The target is a 3-isopropylmalate dehydratase from Bacteroidota, possibly just one domain of it: MYVRDLNGQQIEVTNLDQAIKQTGLFKEYSHKDESFSEFDKKQKAYWADMYEKLVALKERLSPH

The starting binder is a nanobody: QVQLVESGGGLVQAGGSLRLSCAASGSISNIFLVGWYRQAPGKERELVAAIYLFFGYTYYADSVKGRFTISRDNAKNTVYLQMNSLKPEDTAVYYCAATDLDTRDTYWGQGTQVTVSS

The two are predicted to dock like this:
């Protein structure tokens, strides 16, 4: 299955539960070295968007 | 412990190409992010390119976008940086760094010199 990222690219998702787990961690990650703060800010935004899309997809696919 | 071994640096003419390698060994199961960084004399270290190993997502600094390509070979635990259309301003020591998701520790290689002559 595929999800469109912030850059407009289609990203293949082969394991939805694992992708949710991984993106949930990536969106919170910051380097200890503050010289990477601008990189961390951009990456957090990217992965937070991906995480929300993946969670929404899982909710649409899940039986209640 | 994570060990990173960089290779592929050298002297090259402007417009030329080099391919850097970063081979990882040790306790690498939680390494999620590998980046190539560079530092020229008197300048701060800067991120050049990064790859997220679990998703294969890649990031490039604007200064190298379209010229450099980061890639991986999971069977060899190796990340590559293909550098094309090299410019004198690309001259620096290039470092590979790997980041552990759980501990947030970053492990650094020894660095490999890239020199681009005009």
């Amino acid at each position: 299955m595929y999800v469109r990222d912030l850059n407009g690219q289609q990203i293949e998702v082969t394991n939805l539960d694992q992708a949710i787990k991984q993106t949930g961690l990536f969106k919170e990650y910051s380097h200890k070295d503050e010289s990477f703060s601008e990189f961390d800010k951009k990456q957090k935004a990217y992965w937070a968007d991906m995480y929300e899309k993946l969670v929404a997809l899982k909710e649409r696919l899940s039986p209640h | 412990q994570v060990q990173l071994v960089e290779s592929g640096g050298g002297l090259v003419q402007a417009g030329g190409s080099l391919r850097l390698s970063c081979a990882a060994s040790g306790s690498i199961s939680n390494i999620f992010l590998v980046g190539w960084y560079r530092q020229a004399p008197g300048k701060e270290r800067e991120l050049v390119a990064a790859i997220y190993l679990f998703f294969g997502y890649t990031y490039y600094a604007d200064s190298v976008k379209g010229r450099f390509t980061i890639s991986r070979d999971n069977a060899k635990n190796t990340v590559y940086l293909q550098m094309n259309s090299l410019k004198p301003e690309d001259t620096a020591v290039y470092y590979c760094a790997a980041t552990d998701l759980d501990t947030r520790d970053t492990y650094w290689g020894q660095g490999t010199q890239v020199t681009v002559s005009s």

The site is largely helical and rich in aromatics, including the target's Phe26, Phe36, Phe39, Tyr46 and Trp47, with a more polar loop from Tyr29 to Lys32. The nanobody's CDR2 lies against the helices, its CDR3 meets the loop, and CDR1 and framework residues help cover the phenylalanines. Numbering is sequential along each chain, with no antibody scheme. All structures and binding outcomes here are computed predictions, not measurements. Each mutant is built on, and compared with, the baseline: the best design so far.

First comes p.Phe54Tyr/p.Phe55Asp, in CDR2. Both phenylalanines touch the target's Gln22 and Phe26, and Phe55 also reaches Ala19, Thr23 and Trp47. With this pair present, the binder's hold is predicted to loosen sharply. No reliable pose emerges, so there are no new contacts to read. Putting a charge in a greasy patch is a plausible cause, though this mutant cannot separate the two mutations.

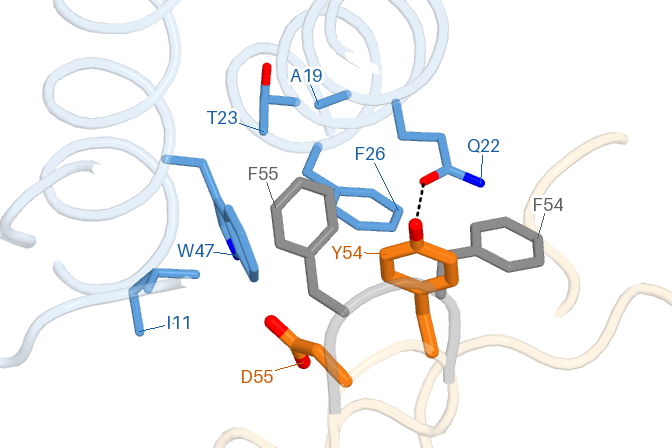
The p.Phe54Tyr/p.Phe55Asp pair, old side chains gray and new ones orange, with target residues including Gln22, Phe26 and Trp47 in blue. Only one of the repeated predictions is pictured each time, with dashes for its possible hydrogen bonds; the discussion ignores those that don't recur across predictions.

The mutation p.Tyr57Ala removes a CDR2 ring that rests on the target's Tyr46 and Trp47. Modelled binding holds steady, and the baseline stays. Alanine still touches both residues, which suggests that the ring adds little.

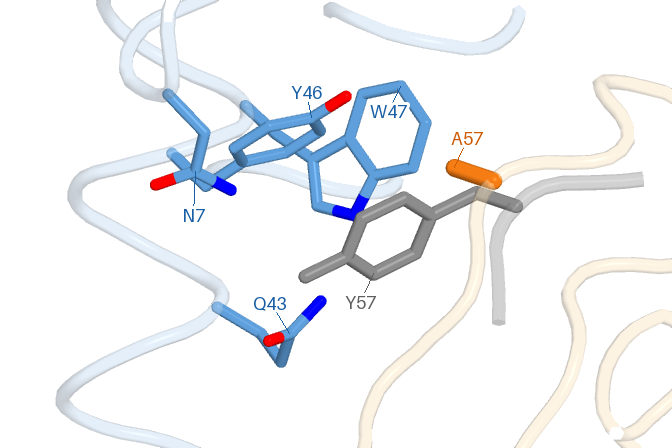
The p.Tyr57Ala site beside the target's Gln43, Tyr46 and Trp47.

In CDR3, p.Thr99Asp replaces a threonine lying against the target's Tyr29. It seems to help predicted binding greatly, and becomes the baseline. Asp99 contacts the target's His31 and hydrogen-bonds to it, while binder Leu101 trades the target's Phe26 for Tyr29. A short carboxylate is a natural partner for a histidine ring, and that pairing probably explains the gain.

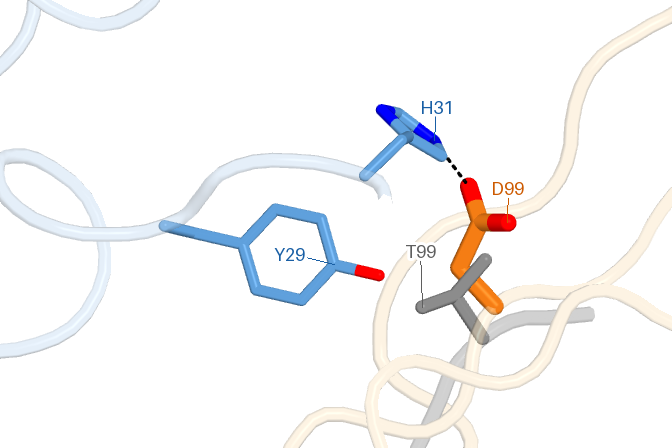
A close-up of p.Thr99Asp with the target's Tyr29 and His31.

Next, p.Tyr57His puts a smaller ring where tyrosine meets the target's Tyr46 and Trp47. With it in place, the binder's grip is expected to stay about the same, so the baseline stands. Histidine keeps both contacts and adds a hydrogen bond to Tyr46, perhaps worth little more than the bonds to water it replaces.

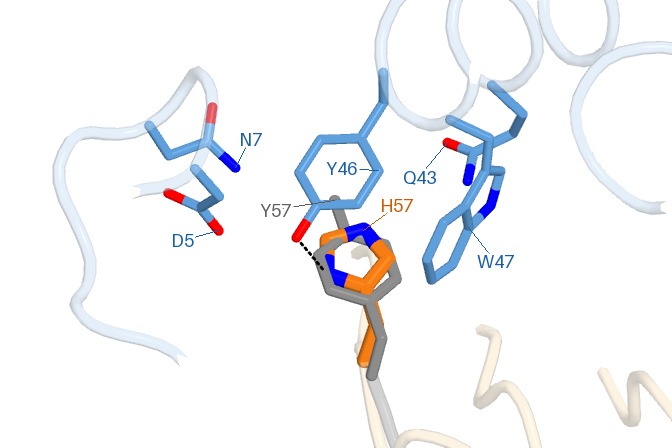
The p.Tyr57His site with the target's Gln43, Tyr46 and Trp47.

The pair p.Asp99Leu/p.Arg104Lys changes the partner of the target's His31, plus a CDR3 arginine that lies along the target's Tyr29 and Lys32 and bonds to the Ser30 backbone. Computed binding drops steeply. The pose shifts, leaving Leu99 on Tyr29 and Lys104 just grazing the target's Leu25, and binder Thr103 loses its backbone hydrogen bond to Lys32. The pair likely undoes the polar network that positions CDR3.

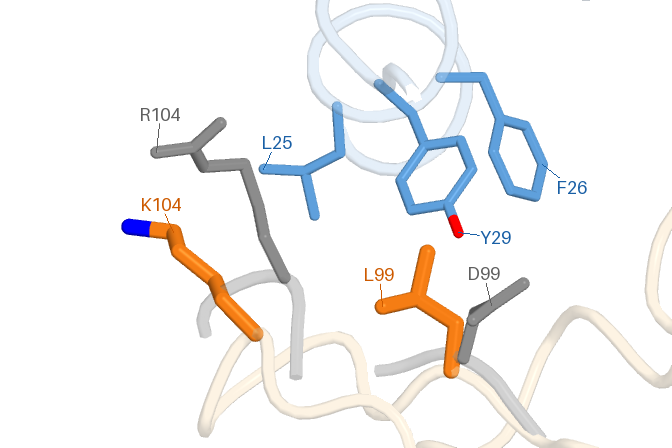
The p.Asp99Leu/p.Arg104Lys pair near the target's Leu25, Phe26 and Tyr29, with the old binder overlaid on the new pose.

In p.Leu33Asn/p.Tyr57Glu, polar side chains replace a CDR1 leucine touching the target's Phe39 and the tyrosine on its Tyr46 and Trp47. This appears to hurt predicted binding badly. Glu57 keeps the tyrosine's neighbors, but Asn33 finds no lasting contact. Uncovering Phe39 may be the cost, or placing a charge beside aromatic rings, or both.

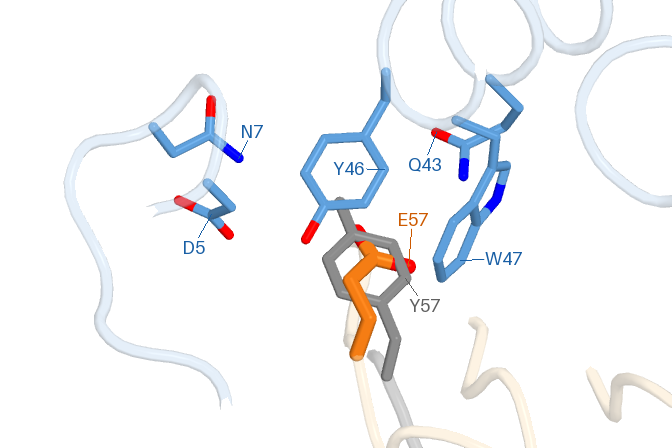
The p.Tyr57Glu mutation beside the target's Gln43, Tyr46 and Trp47.

With p.Asp99Met, a long nonpolar chain replaces the aspartate bonded to the target's His31. The binder's hold is predicted to loosen a great deal. Met99 touches both Tyr29 and His31 on the target but lacks the hydrogen bond, and binder Thr103 lets go of the target's Lys32. Binder Tyr37 picks up a bond to His31, apparently a poor substitute for the carboxylate.

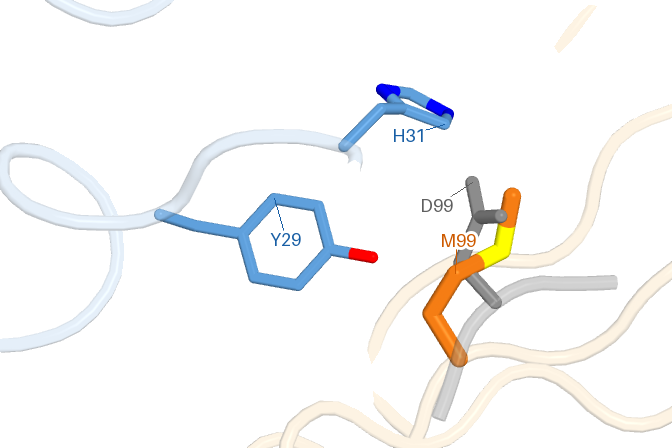
A close-up of p.Asp99Met with the target's Tyr29 and His31.

The mutation p.Tyr57Trp enlarges the ring facing the target's Tyr46 and Trp47. Modelled binding drops. Yet Trp57 keeps both contacts, hydrogen-bonds to Tyr46 and reaches the target's Gln43. The contacts do not explain the loss, though the bulk may be awkward to accommodate.

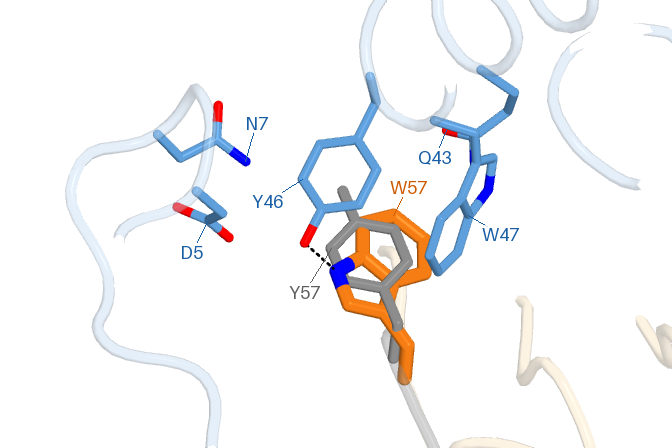
The p.Tyr57Trp site with the target's Gln43, Tyr46 and Trp47.

In p.Asp99Gly, the side chain that meets the target's His31 is removed altogether. This seems to hurt predicted binding. Gly99 only brushes the target's Tyr29, while binder Asp100 and Arg104 gain backbone hydrogen bonds to the target loop. Those may cushion the loss of the His31 bond, since glycine costs less than methionine.

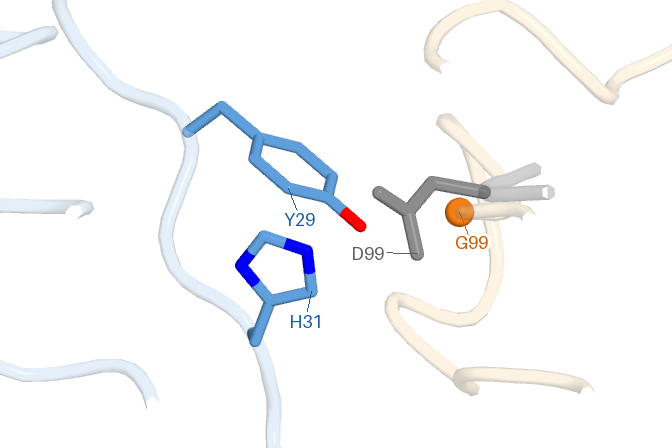
A close-up of p.Asp99Gly with the target's Tyr29 and His31.

Back in CDR2, p.Tyr52Gln replaces a tyrosine that nestles among the target's Phe26, Gln43 and Trp47, hydrogen-bonding to the latter two. With glutamine there, the expected hold is far looser. Gln52 still touches Phe26 and Trp47 but loses Gln43 and the hydrogen bonds. The spot probably suits a rigid ring that carries its polar tip farther out.

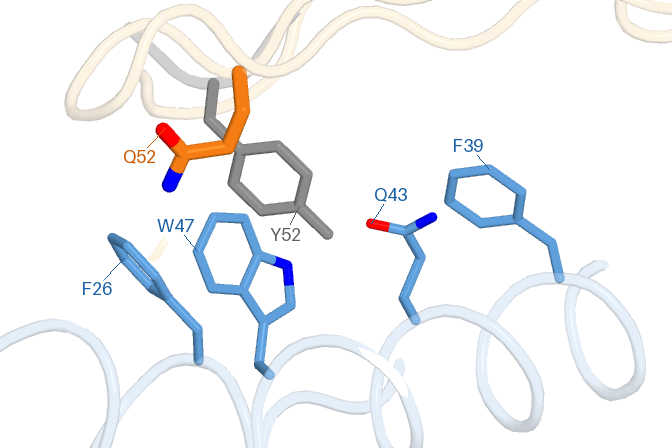
The p.Tyr52Gln site among the target's Phe26, Phe39, Gln43 and Trp47.

Now p.Tyr57Ala returns on the Asp99 baseline, again trimming the ring from the target's Tyr46 and Trp47. Computed binding stays level, and the mutation is not kept. Alanine retains both contacts, so the ring looks dispensable in this background too.

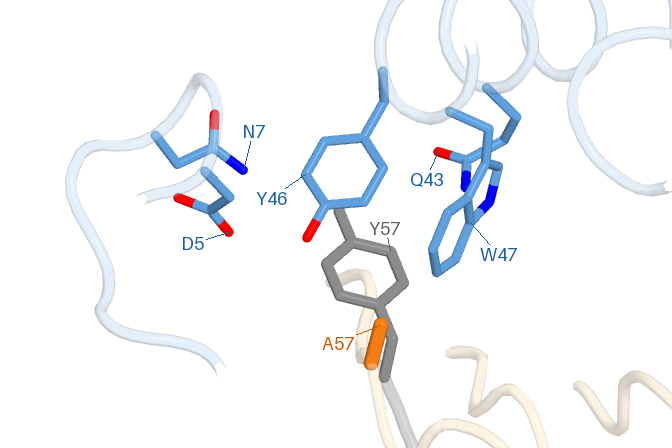
The p.Tyr57Ala site near the target's Asp5, Asn7, Tyr46 and Trp47.

The mutation p.Arg104Leu swaps out the arginine spanning the target's Tyr29, Ser30 backbone and Lys32. It appears to weaken predicted binding. Leu104 keeps only Tyr29, and the backbone bond between binder Thr103 and Lys32 disappears. Arginine's reach and hydrogen-bond donors likely help hold this stretch of CDR3 in place.

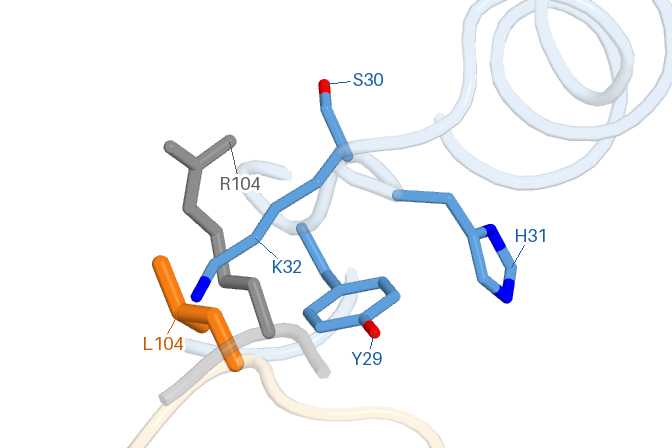
A close-up of p.Arg104Leu with the target's Tyr29, Ser30, His31 and Lys32.

The pair p.Leu33Tyr/p.Tyr52Met changes the leucine on the target's Phe39 and the tyrosine bonded to its Gln43 and Trp47. With both present, the modelled hold loosens drastically. The binder has no dependable placement. Losing Tyr52 was costly before and may be again, and crowding at position 33 could add to it.

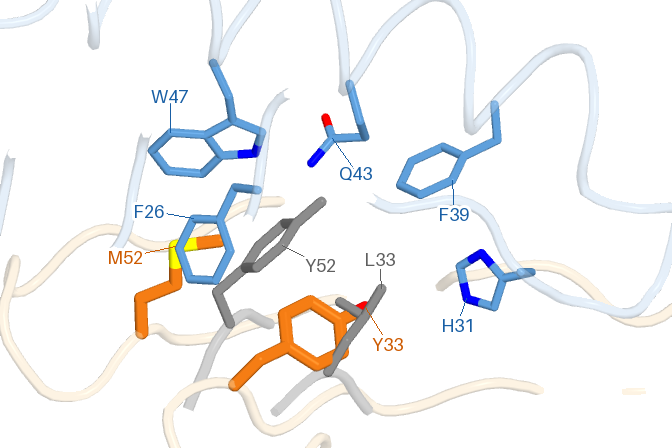
The p.Leu33Tyr/p.Tyr52Met pair with the target's Phe26, Phe39, Gln43 and Trp47.

In p.Leu33Val/p.Phe55Tyr, the leucine on the target's Phe39 is shortened, and a hydroxyl joins the ring now touching the target's Ile11, Ala19, Thr23 and Trp47. Predicted binding falls a long way. Val33 makes no consistent contact, and Tyr55 loses Thr23. Valine may be too short, or the hydroxyl unwelcome in a mostly nonpolar patch.

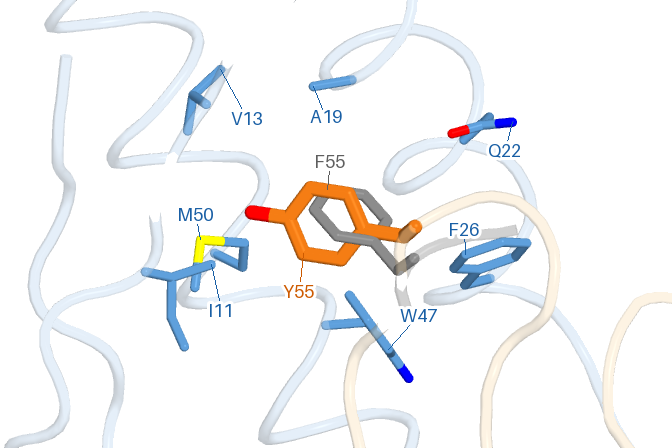
The p.Phe55Tyr mutation among the target's Ile11, Ala19, Phe26 and Trp47.

On its own, p.Phe54Tyr adds a hydroxyl to the ring against the target's Gln22 and Phe26. It seems to help modelled binding, and joins Asp99 in the baseline. Tyr54 lies against the target's Gln18 and Gln22, while binder Phe55 regains Phe26. A polar tip plausibly suits those glutamines. The result also points to Asp55 as the likelier problem in the first mutant.

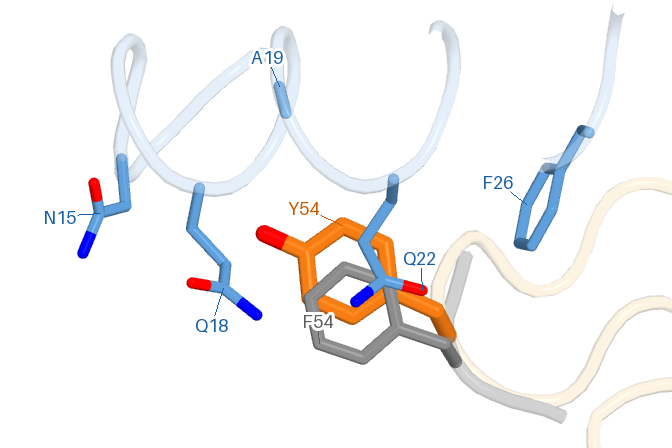
The p.Phe54Tyr site beside the target's Gln18, Ala19, Gln22 and Phe26.

Then p.Phe55Leu/p.Tyr57His alters the ring on the target's Ala19, Thr23, Phe26 and Trp47, along with the one on its Tyr46 and Trp47. The binder's hold is predicted to tighten, and both mutations enter the baseline. Leu55 settles on the target's Ile11 and Trp47, and His57 hydrogen-bonds to its Gln43. Binder Tyr54 gains Phe26 and a bond to the Ala19 backbone, although binder Tyr52 loses its hydrogen bonds. CDR2 seems to reseat as a unit. His57 alone was neutral earlier, but Leu55 is untested alone, so the credit stays with the pair.

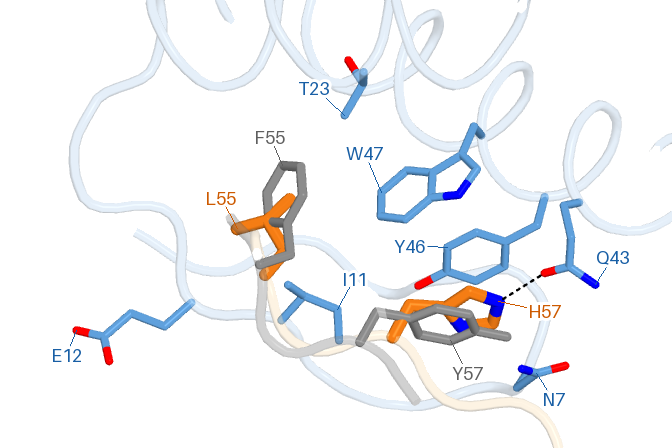
The p.Phe55Leu/p.Tyr57His pair with the target's Ile11, Gln43, Tyr46 and Trp47.

The mutation p.Asp99Arg reverses the charge facing the target's His31. Computed binding plunges. Arg99 touches the target's Tyr29, His31, Phe36 and Phe39 and even forms a salt bridge with its Asp40, but the His31 hydrogen bond is gone, as is binder Thr103's bond to the target's Lys32. Broader contact apparently cannot replace a short, well-placed acceptor.

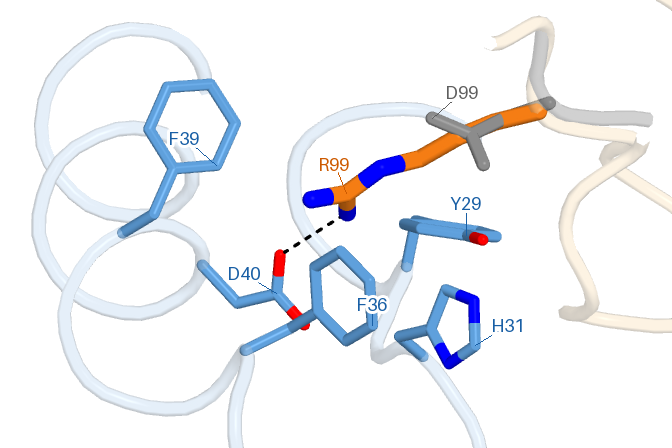
A close-up of p.Asp99Arg with the target's Tyr29, His31, Phe36, Phe39 and Asp40.

In p.Tyr59Phe/p.Asp105Glu, a CDR2 ring on the target's Phe39 loses its hydroxyl, and a CDR3 acid paired with the target's Lys32 grows longer. This seems not to matter for predicted binding, and the baseline stays. The ring contact and the salt bridge both persist, suggesting that the hydroxyl and the acid's exact length are secondary.

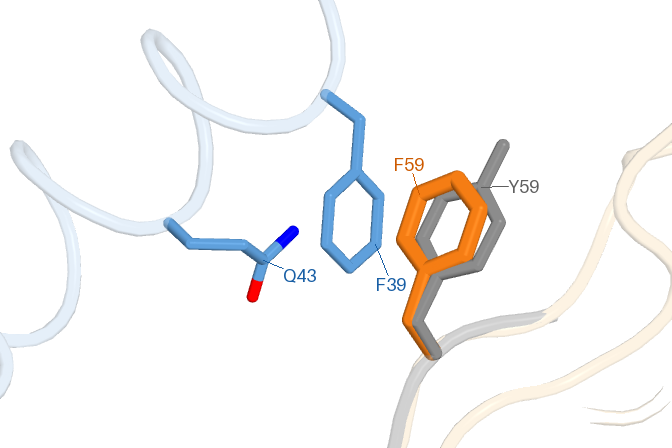
The p.Tyr59Phe mutation beside the target's Phe39 and Gln43.

The pair p.Tyr54Leu/p.Arg104Lys replaces the tyrosine on the target's Gln18, Ala19, Gln22 and Phe26, and the arginine on its Tyr29, Ser30 and Lys32. With these changes, the binder's hold is expected to be much weaker. Leu54 merely skims Gln22, while Lys104 keeps Tyr29 and Lys32. Each position gives up a hydrogen bond to the target's backbone, and either or both could be responsible.

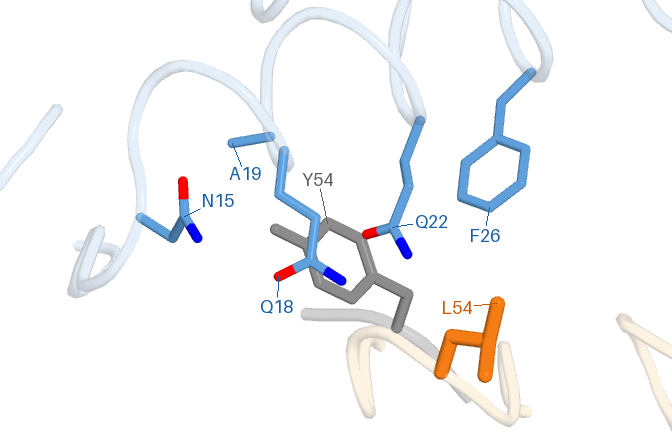
The p.Tyr54Leu mutation near the target's Gln18, Ala19, Gln22 and Phe26.

The best design overall carries p.Phe54Tyr/p.Phe55Leu/p.Tyr57His/p.Thr99Asp, has a confidently modelled interface, and is predicted to bind far better than the start: QVQLVESGGGLVQAGGSLRLSCAASGSISNIFLVGWYRQAPGKERELVAAIYLYLGHTYYADSVKGRFTISRDNAKNTVYLQMNSLKPEDTAVYYCAADDLDTRDTYWGQGTQVTVSS

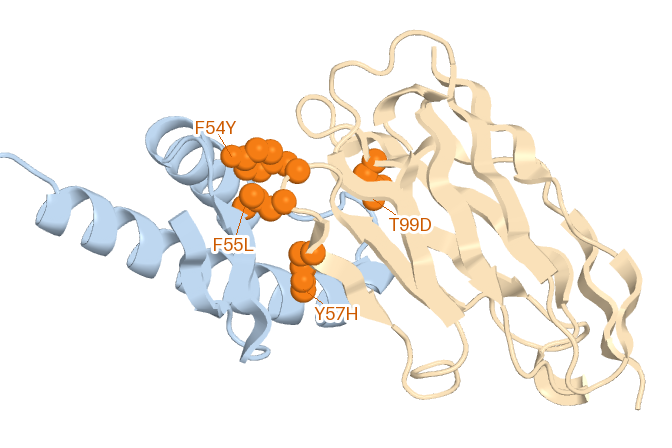
The whole final complex, target pale blue and binder pale orange, with side chains that differ from the start as orange spheres.

So what does this target want? Along its loop, the predictions favor precise polar partners. The clearest is aspartate at binder position 99, facing the target's His31. Arginine at 104 reaches the target's Ser30 backbone, and an acid at 105, apparently either one, pairs with its Lys32.

On the helices, the predictions favor rings and well-sized nonpolar chains: tyrosine at binder position 52 among the target's Phe26, Gln43 and Trp47, and tyrosine at 54 along its Gln18 to Gln22 stretch. Position 55 suits a hydrophobe against the target's Trp47, with leucine faring best when paired with histidine at 57. Leucine at 33 and an aromatic ring at 59 cover the target's Phe39, though those positions were only changed alongside others. Position 57 is fairly forgiving, accepting alanine, histidine or tyrosine.

The predictions disfavor bulky residues or glycine at 99, glutamine at 52, leucine at 104, tryptophan at 57 and, probably, a charge at 55. They also caution against chasing contact for its own sake: binder Arg99 and Trp57 each touch more of the target, and each lowers predicted binding.